The target is a ricin B lectin domain-containing protein from Neoptera, possibly a single domain of it.

Target sequence: MPYFYIQNIEIELVLDLKEAEDEGEDEVLMYPYHGGPNQLWEYKDGMIYSKHNGLVLDLNVETGNVSTHEAHGGPNQKWHFDEDGTIRSDVEDLVLDISEGRIEPGTRVIGYSKHGGPNQIFRMVTVDEE

Starting nanobody, numbered sequentially along the chain: QVQLVESGGGLVQAGGSLRLSCAASESLSSIYLLGWFRQAPGPEREFVATIRVSDDRTYYRNSVKGRFTISRDNAKNTVYLQMNNMKPEDTAVYYCAALVPDPGRPFFYTLYWGQGTQVTVSS

Predicted starting complex, target first:
């Protein structure tokens, strides 16, 4: 499977994995594209793998936060790219959402009820390997 | 599918100017977004400038605003980067990029890169 980045439809920010500096969880946030492995993903077996650390996008069902965790294949790690540009979880059909509609660098990505606003619409861009 | 060939790189003194060209193998009208990125020795490839084909909307990295201008010539299938008042920190390999919609798949695109052209700014 080719690697791709996930870009917001309205502003040219992409999903970016920021590793925790302390004992906290890694953060998935919006950031300007630079092409590093922490902005590249691979889709396999319904899960979205980070090129950076090999972990998968994981929806925390208690908090709504999206981070990365070791793959186990549960519904909170299964994602679908729908034809309306949303990226939908198997958990209650929640979608990837830029927190509180603030599409700016550093804003966290969460799972939220679908409403179709621009903060829930993404394009998936396959990168040509050099 | 889309091939991009950069030219115009080279050595320039600080304060000087240089113009990069990127020839595309297909009509620019089939491309959603054209742009320039650069990679200095070190960490990452960084955005420089983009132009949206449908309406010529441009966007620039803050550090190059007012010094660099992106433009295109549809007849020649070519996009340009005019770089003025160049600084040593502009030294990098510059890559042309094209974002092309995948046929039949809404919200899916492929990003194509050129091979890069070296730009060196001496102090």

All structures and effects described here come from computation, and none has been measured experimentally.

The first variant carries two swaps in the binder's CDR3, F107Y and L111S, and is predicted to boost binding. Y107 sits where the phenylalanine did, against target residues I9, E83, D84, G85 and I121, and retains the main-chain hydrogen bond to target M124. A ring with a hydroxyl may suit this partly acidic site. S111 gives up the leucine's contacts with target Y5 and V127, but keeps the main-chain pairing with target T126 and adds a hydrogen bond to that residue's backbone. Neither swap can be credited alone. Both are carried forward in the template, the best design so far, against which each new variant is compared.

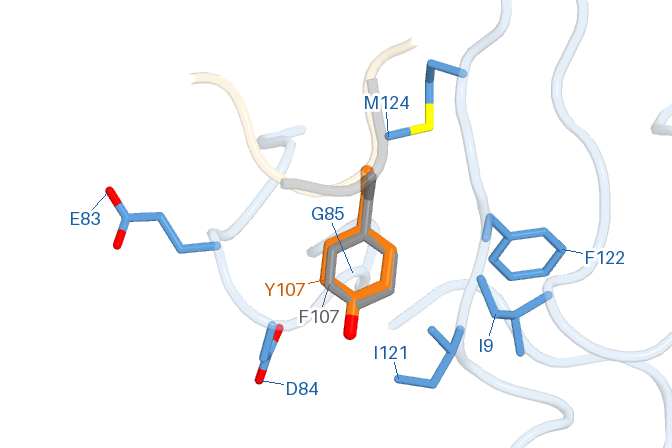
F107Y beside target I9, E83, D84, G85, I121 and M124, with the old side chain in gray, the new one in orange and target residues in blue. In every panel, a dashed line is a polar contact in that particular model; some don't hold up in repeat predictions, and the text doesn't count them.

With F108S in CDR3, the nanobody is far less likely to bind, by the model. The template's F108 rests against target F81 and M124, a hydrophobic patch that a small, polar serine could hardly cover. The variant cannot be placed on the target with confidence, which suggests that this packing is an anchor. F108 stays.

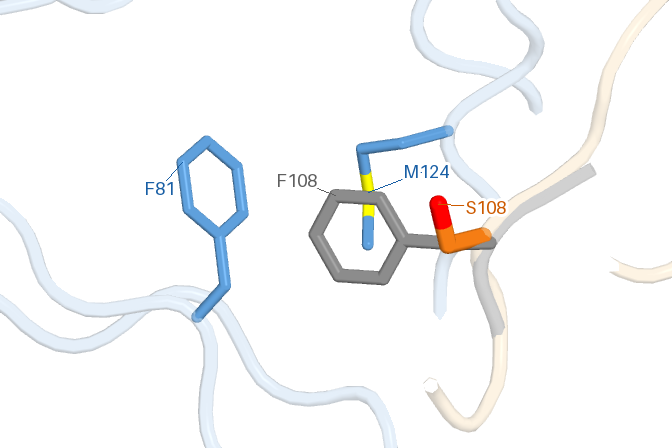
F108S, overlaid on the template's pose, with target F81 and M124.

Combining the CDR3 swaps P106D and F108L is predicted to diminish binding greatly. In the template, binder P106 only grazes target E83, while F108 covers target F81 and M124. Aspartate would bring a negative charge near E83 and remove the proline's restraint on the loop, and leucine, though hydrophobic, lacks a broad aromatic face. No reliable binding mode emerges, and either swap could be responsible. Neither is kept.

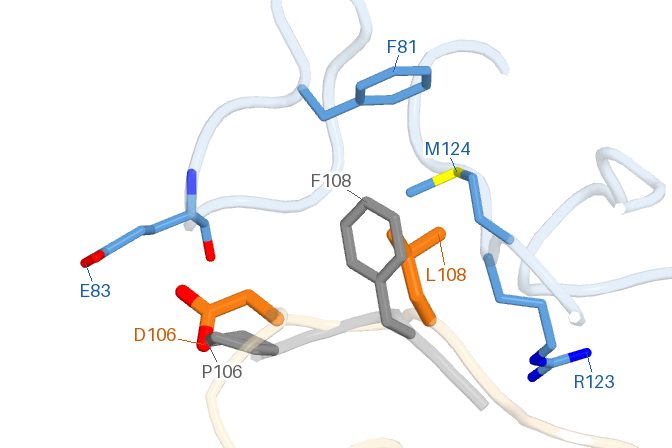
F108L and P106D, overlaid on the template's pose, with target F81, E83, R123 and M124.

The single swap S111H leaves the nanobody much less likely to bind, by the model. Binder S111 hydrogen-bonds to the backbone of target T126, where CDR3 runs alongside a target strand. With histidine, the position of the binder becomes uncertain. A bulky, polar ring may fit poorly among the nearby target valines, V125 and V127. The template retains serine.

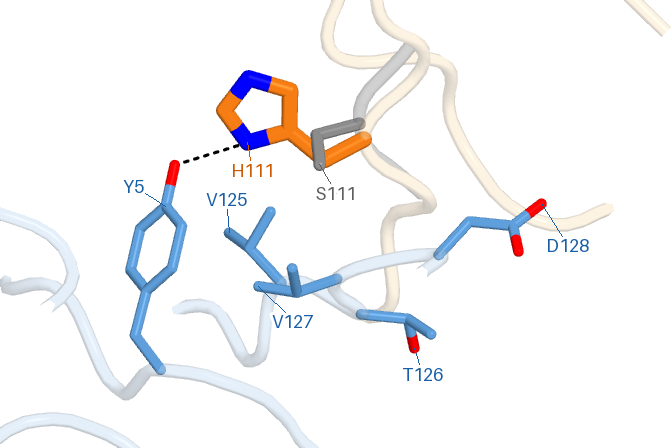
S111H near target Y5, V125, T126, V127 and D128.

At the same position, S111R is predicted to diminish binding sharply. The serine's hydrogen bonds to target T126 give way to no dependable arrangement. Although target D128 is nearby, the long, charged arginine probably suits the largely nonpolar surroundings no better than histidine does. This swap is also dropped.

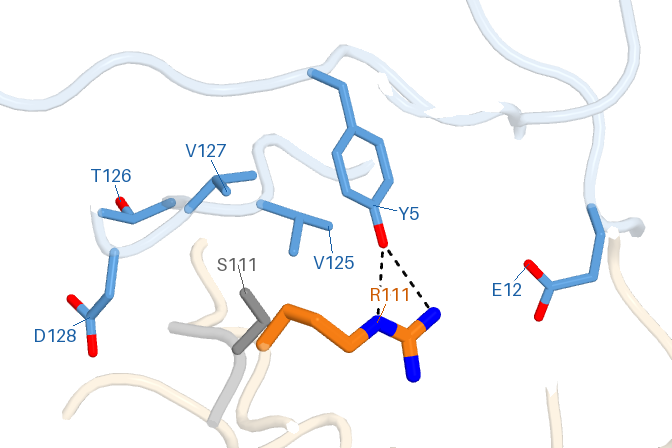
S111R near target Y5, E12, V125, T126, V127 and D128.

A variant with Y107G and T110H, both in CDR3, is far less likely to bind, by the model. Glycine removes the ring that lies against target I9, E83 to G85 and I121, and it may loosen the backbone that pairs with target M124. Binder T110 has only marginal contact with target T126 and D128. No convincing complex forms in the prediction. Loss of the ring is a plausible cause, but the histidine may contribute, and the template is unchanged.

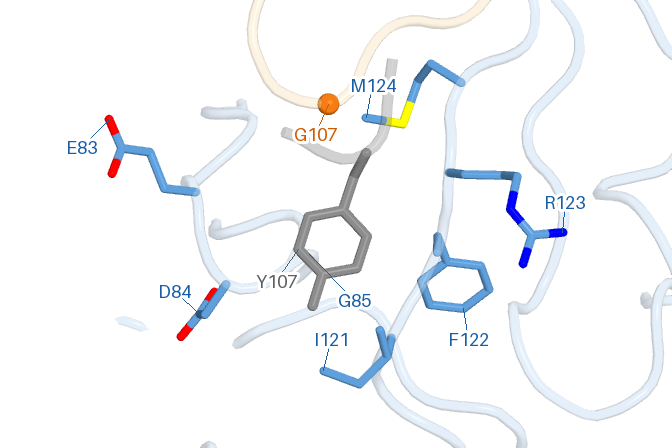
Y107G with target E83, D84, G85, I121 and M124.

Y107T on its own is predicted to diminish binding severely. Threonine retains a hydroxyl, but its short, branched side chain is unlikely to span the target surface that tyrosine covers from I9 to G85 and I121. The variant again has no well-defined placement. Since the starting phenylalanine makes the same contacts as tyrosine, the ring appears to matter more than the hydroxyl. Y107 remains.

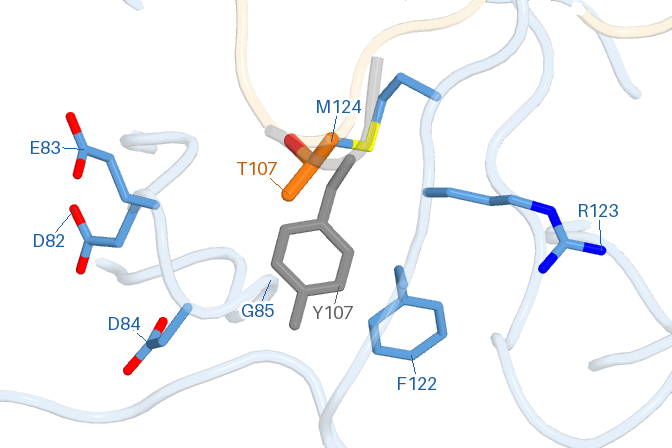
Y107T with target E83, D84, G85, F122 and M124.

F108W makes the nanobody more likely to bind, by the model. The tryptophan preserves the phenylalanine's contacts with target F81 and M124 and also reaches target F4. Its larger ring system probably buries more of the hydrophobic patch, consistent with the poor showing of variants that have smaller side chains here. W108 joins the template.

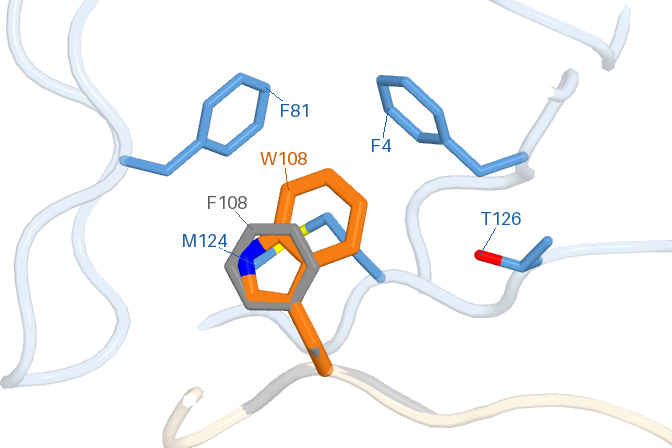
F108W with target F4, F81, M124 and T126.

Pairing T50F in CDR2 with Y107L in CDR3 is predicted to diminish binding by a wide margin. Binder T50 just brushes target E12, and a phenylalanine there could crowd the interface or the nanobody's own side chains. Leucine replaces the flat ring that lies along target E83 to G85. The model finds no trustworthy orientation. This agrees with a need for an aromatic residue at 107, although the two effects cannot be separated. Both swaps are discarded.

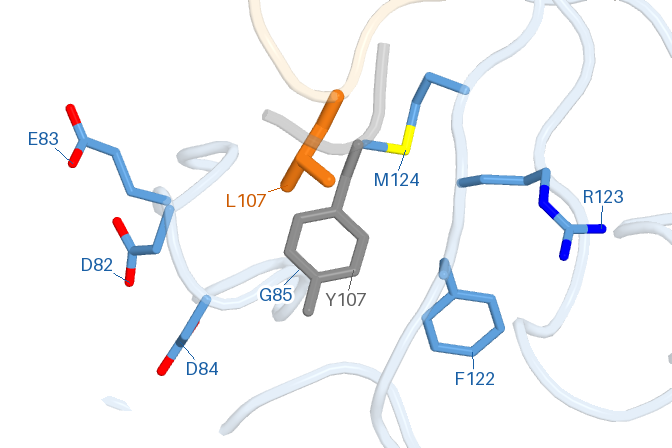
Y107L, overlaid on the template's pose, with target E83, D84, G85, F122 and M124.

S111I is predicted to boost binding. Isoleucine loses the serine's extra hydrogen bond to target T126, but holds the main-chain pairing with that residue and now contacts target V125 and V127. A compact, nonpolar side chain seems to match these valines where histidine and arginine do not, and its β-branching favors the extended backbone of a strand. The template now carries I111.

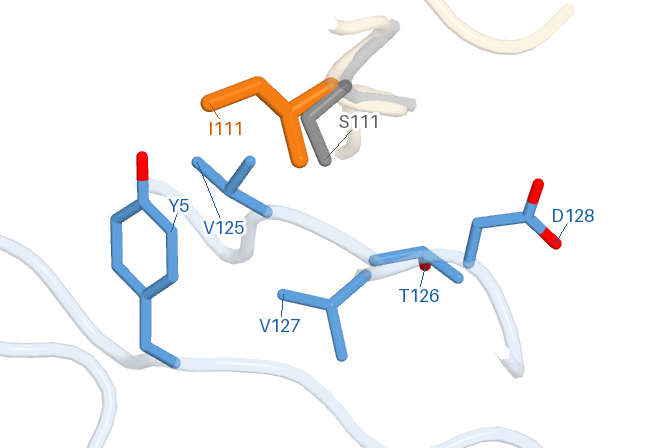
S111I near target Y5, V125, T126, V127 and D128.

After L99V, at the base of CDR3, the nanobody is less likely to bind, by the model. Valine still touches target V125, as leucine does, and binder Y109 gains a contact with V125 as well. The contacts therefore do not explain the decline, though the shorter side chain may fill the space less snugly. L99 is retained.

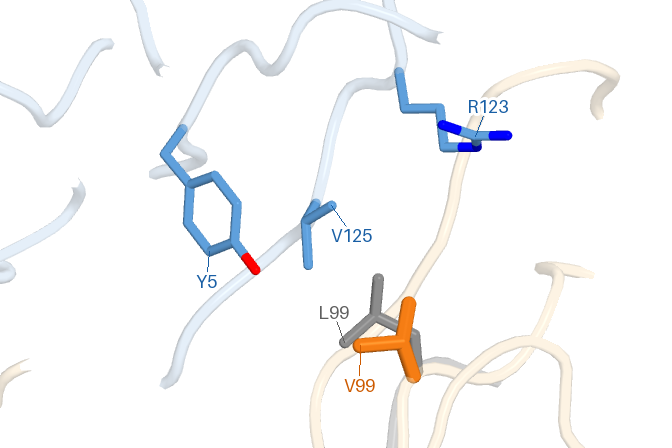
L99V with target Y5, R123 and V125.

Together, L33I in CDR1 and Y59V in CDR2 are predicted to boost binding. Binder residue 33 makes only glancing contact with target R123 as either leucine or isoleucine, and binder residue 59 rests against target E12 as either tyrosine or valine. With the same partners before and after, the source of the gain is unclear, and it cannot be assigned to one swap. Both enter the template.

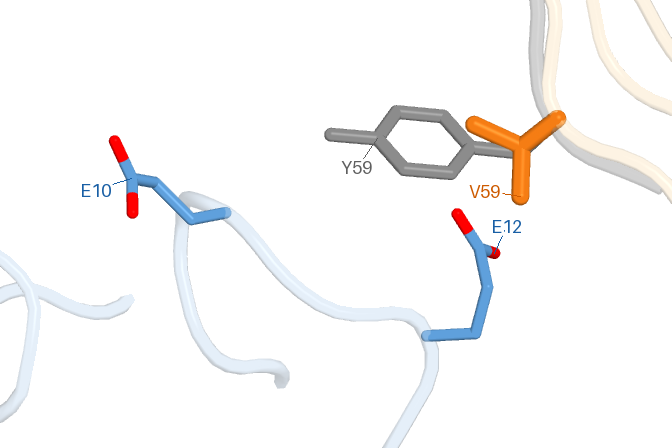
Y59V beside target E10 and E12.

The CDR3 pair Y109T and I111L yields a variant much less likely to bind, by the model. T109 keeps the tyrosine's contact with target R123 and its main-chain bonds to target M124 and T126, and adds a hydrogen bond to the M124 backbone. L111 still pairs with T126 but loses the isoleucine's packing on target V125 and V127. In the binder's framework, R45 loses its main-chain bond to target H34, and F47 its contact with target E12. These distant losses suggest that the nanobody's body shifts, though which swap drives this is unknown. The template keeps Y109 and I111.

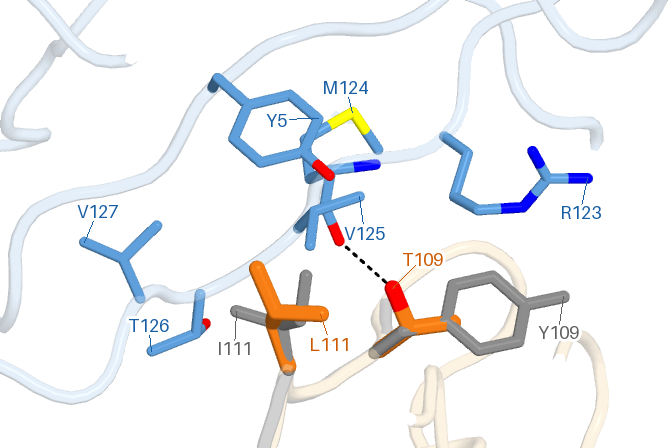
Y109T and I111L along target R123 to V127, with target Y5 nearby.

I33A in CDR1, combined with the reversion W108F in CDR3, is predicted to diminish binding. Alanine loses the isoleucine's faint contact with target R123, while phenylalanine holds on to target F81 and M124 but no longer reaches F4. The result mirrors the earlier gain from tryptophan alone, so the smaller ring probably accounts for at least part of it. I33 and W108 stay.

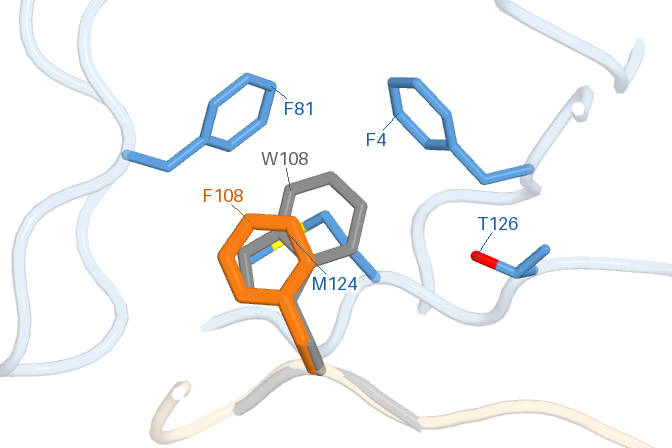
W108F with target F4, F81, M124 and T126.

With Y109S alone, the nanobody is less likely to bind, by the model. Serine maintains the contact with target R123 and the main-chain bonds to target M124 and T126, and it forms its own hydrogen bond to R123. Binder T110 also settles against T126. However, binder Y32 in CDR1 loses its hydrogen bond to R123. The tyrosine ring at 109 may help hold the arginine in place for Y32, a role that serine's new bond does not seem to replace. The swap is not adopted.

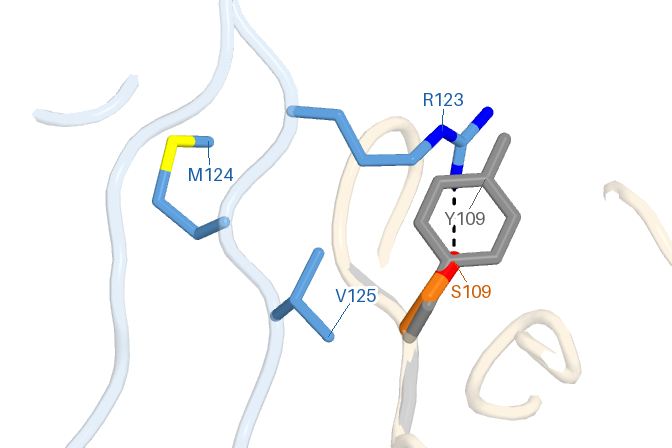
Y109S beside target R123, M124 and V125.

Y109W is predicted to diminish binding strongly. Tryptophan keeps the main-chain bonds and the contact with target R123, and extends onto target V125. Meanwhile, binder Y32 loses both its hydrogen bond and its packing with R123, and binder L99 loses its contact with V125. The larger ring apparently displaces its neighbors, so tyrosine looks the best fit among the residues tried here. Y109 is retained.

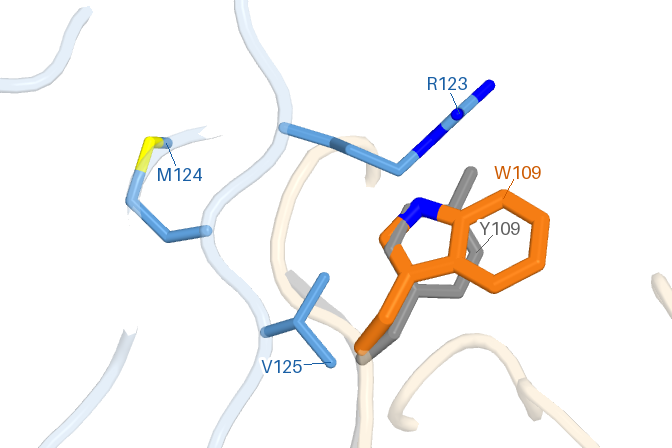
Y109W beside target R123, M124 and V125.

The best design overall is the template carrying L33I, Y59V, F107Y, F108W and I111, which replaces the starting leucine by way of serine. Its interface is predicted with confidence, and it is far more likely to bind than the starting nanobody, by the model.

Final sequence: QVQLVESGGGLVQAGGSLRLSCAASESLSSIYILGWFRQAPGPEREFVATIRVSDDRTVYRNSVKGRFTISRDNAKNTVYLQMNNMKPEDTAVYYCAALVPDPGRPYWYTIYWGQGTQVTVSS

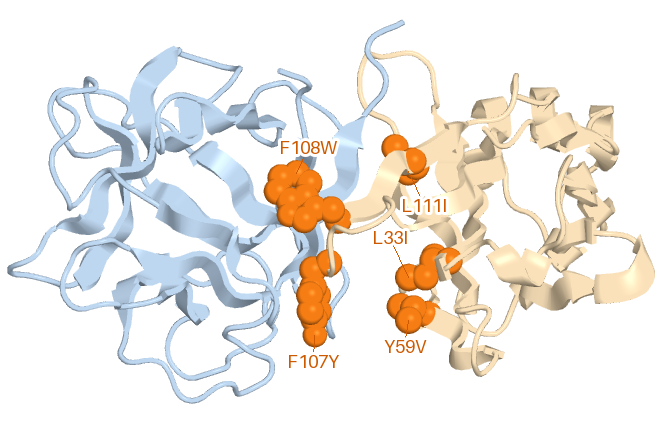
The final complex, with the target in pale blue, the binder in pale orange and side chains that differ from the start as orange spheres.

For this target, the predictions favor a CDR3 that pairs its main chain with target M124 and T126 through binder positions 107, 109 and 111, with closely fitted side chains along that stretch. Position 107 calls for an aromatic ring, tyrosine in the best design, against target I9, E83 to G85 and I121. Position 108 does best with tryptophan, covering target F4, F81 and M124. Tyrosine is preferred at 109, sharing target R123 with binder Y32, while isoleucine at 111 and leucine at 99 cover the target's valines. Around this core, binder F37, E44 and R45 meet target Y33 and H34, binder F47 and V59 meet target E12, and binder P106 meets target E83.

The predictions disfavor small or nonaromatic residues at 107 and 108, histidine or arginine at 111, valine at 99, and either shrinking or enlarging Y109. An added hydrogen bond or contact is not expected to help when it costs neighboring residues their hold on the target.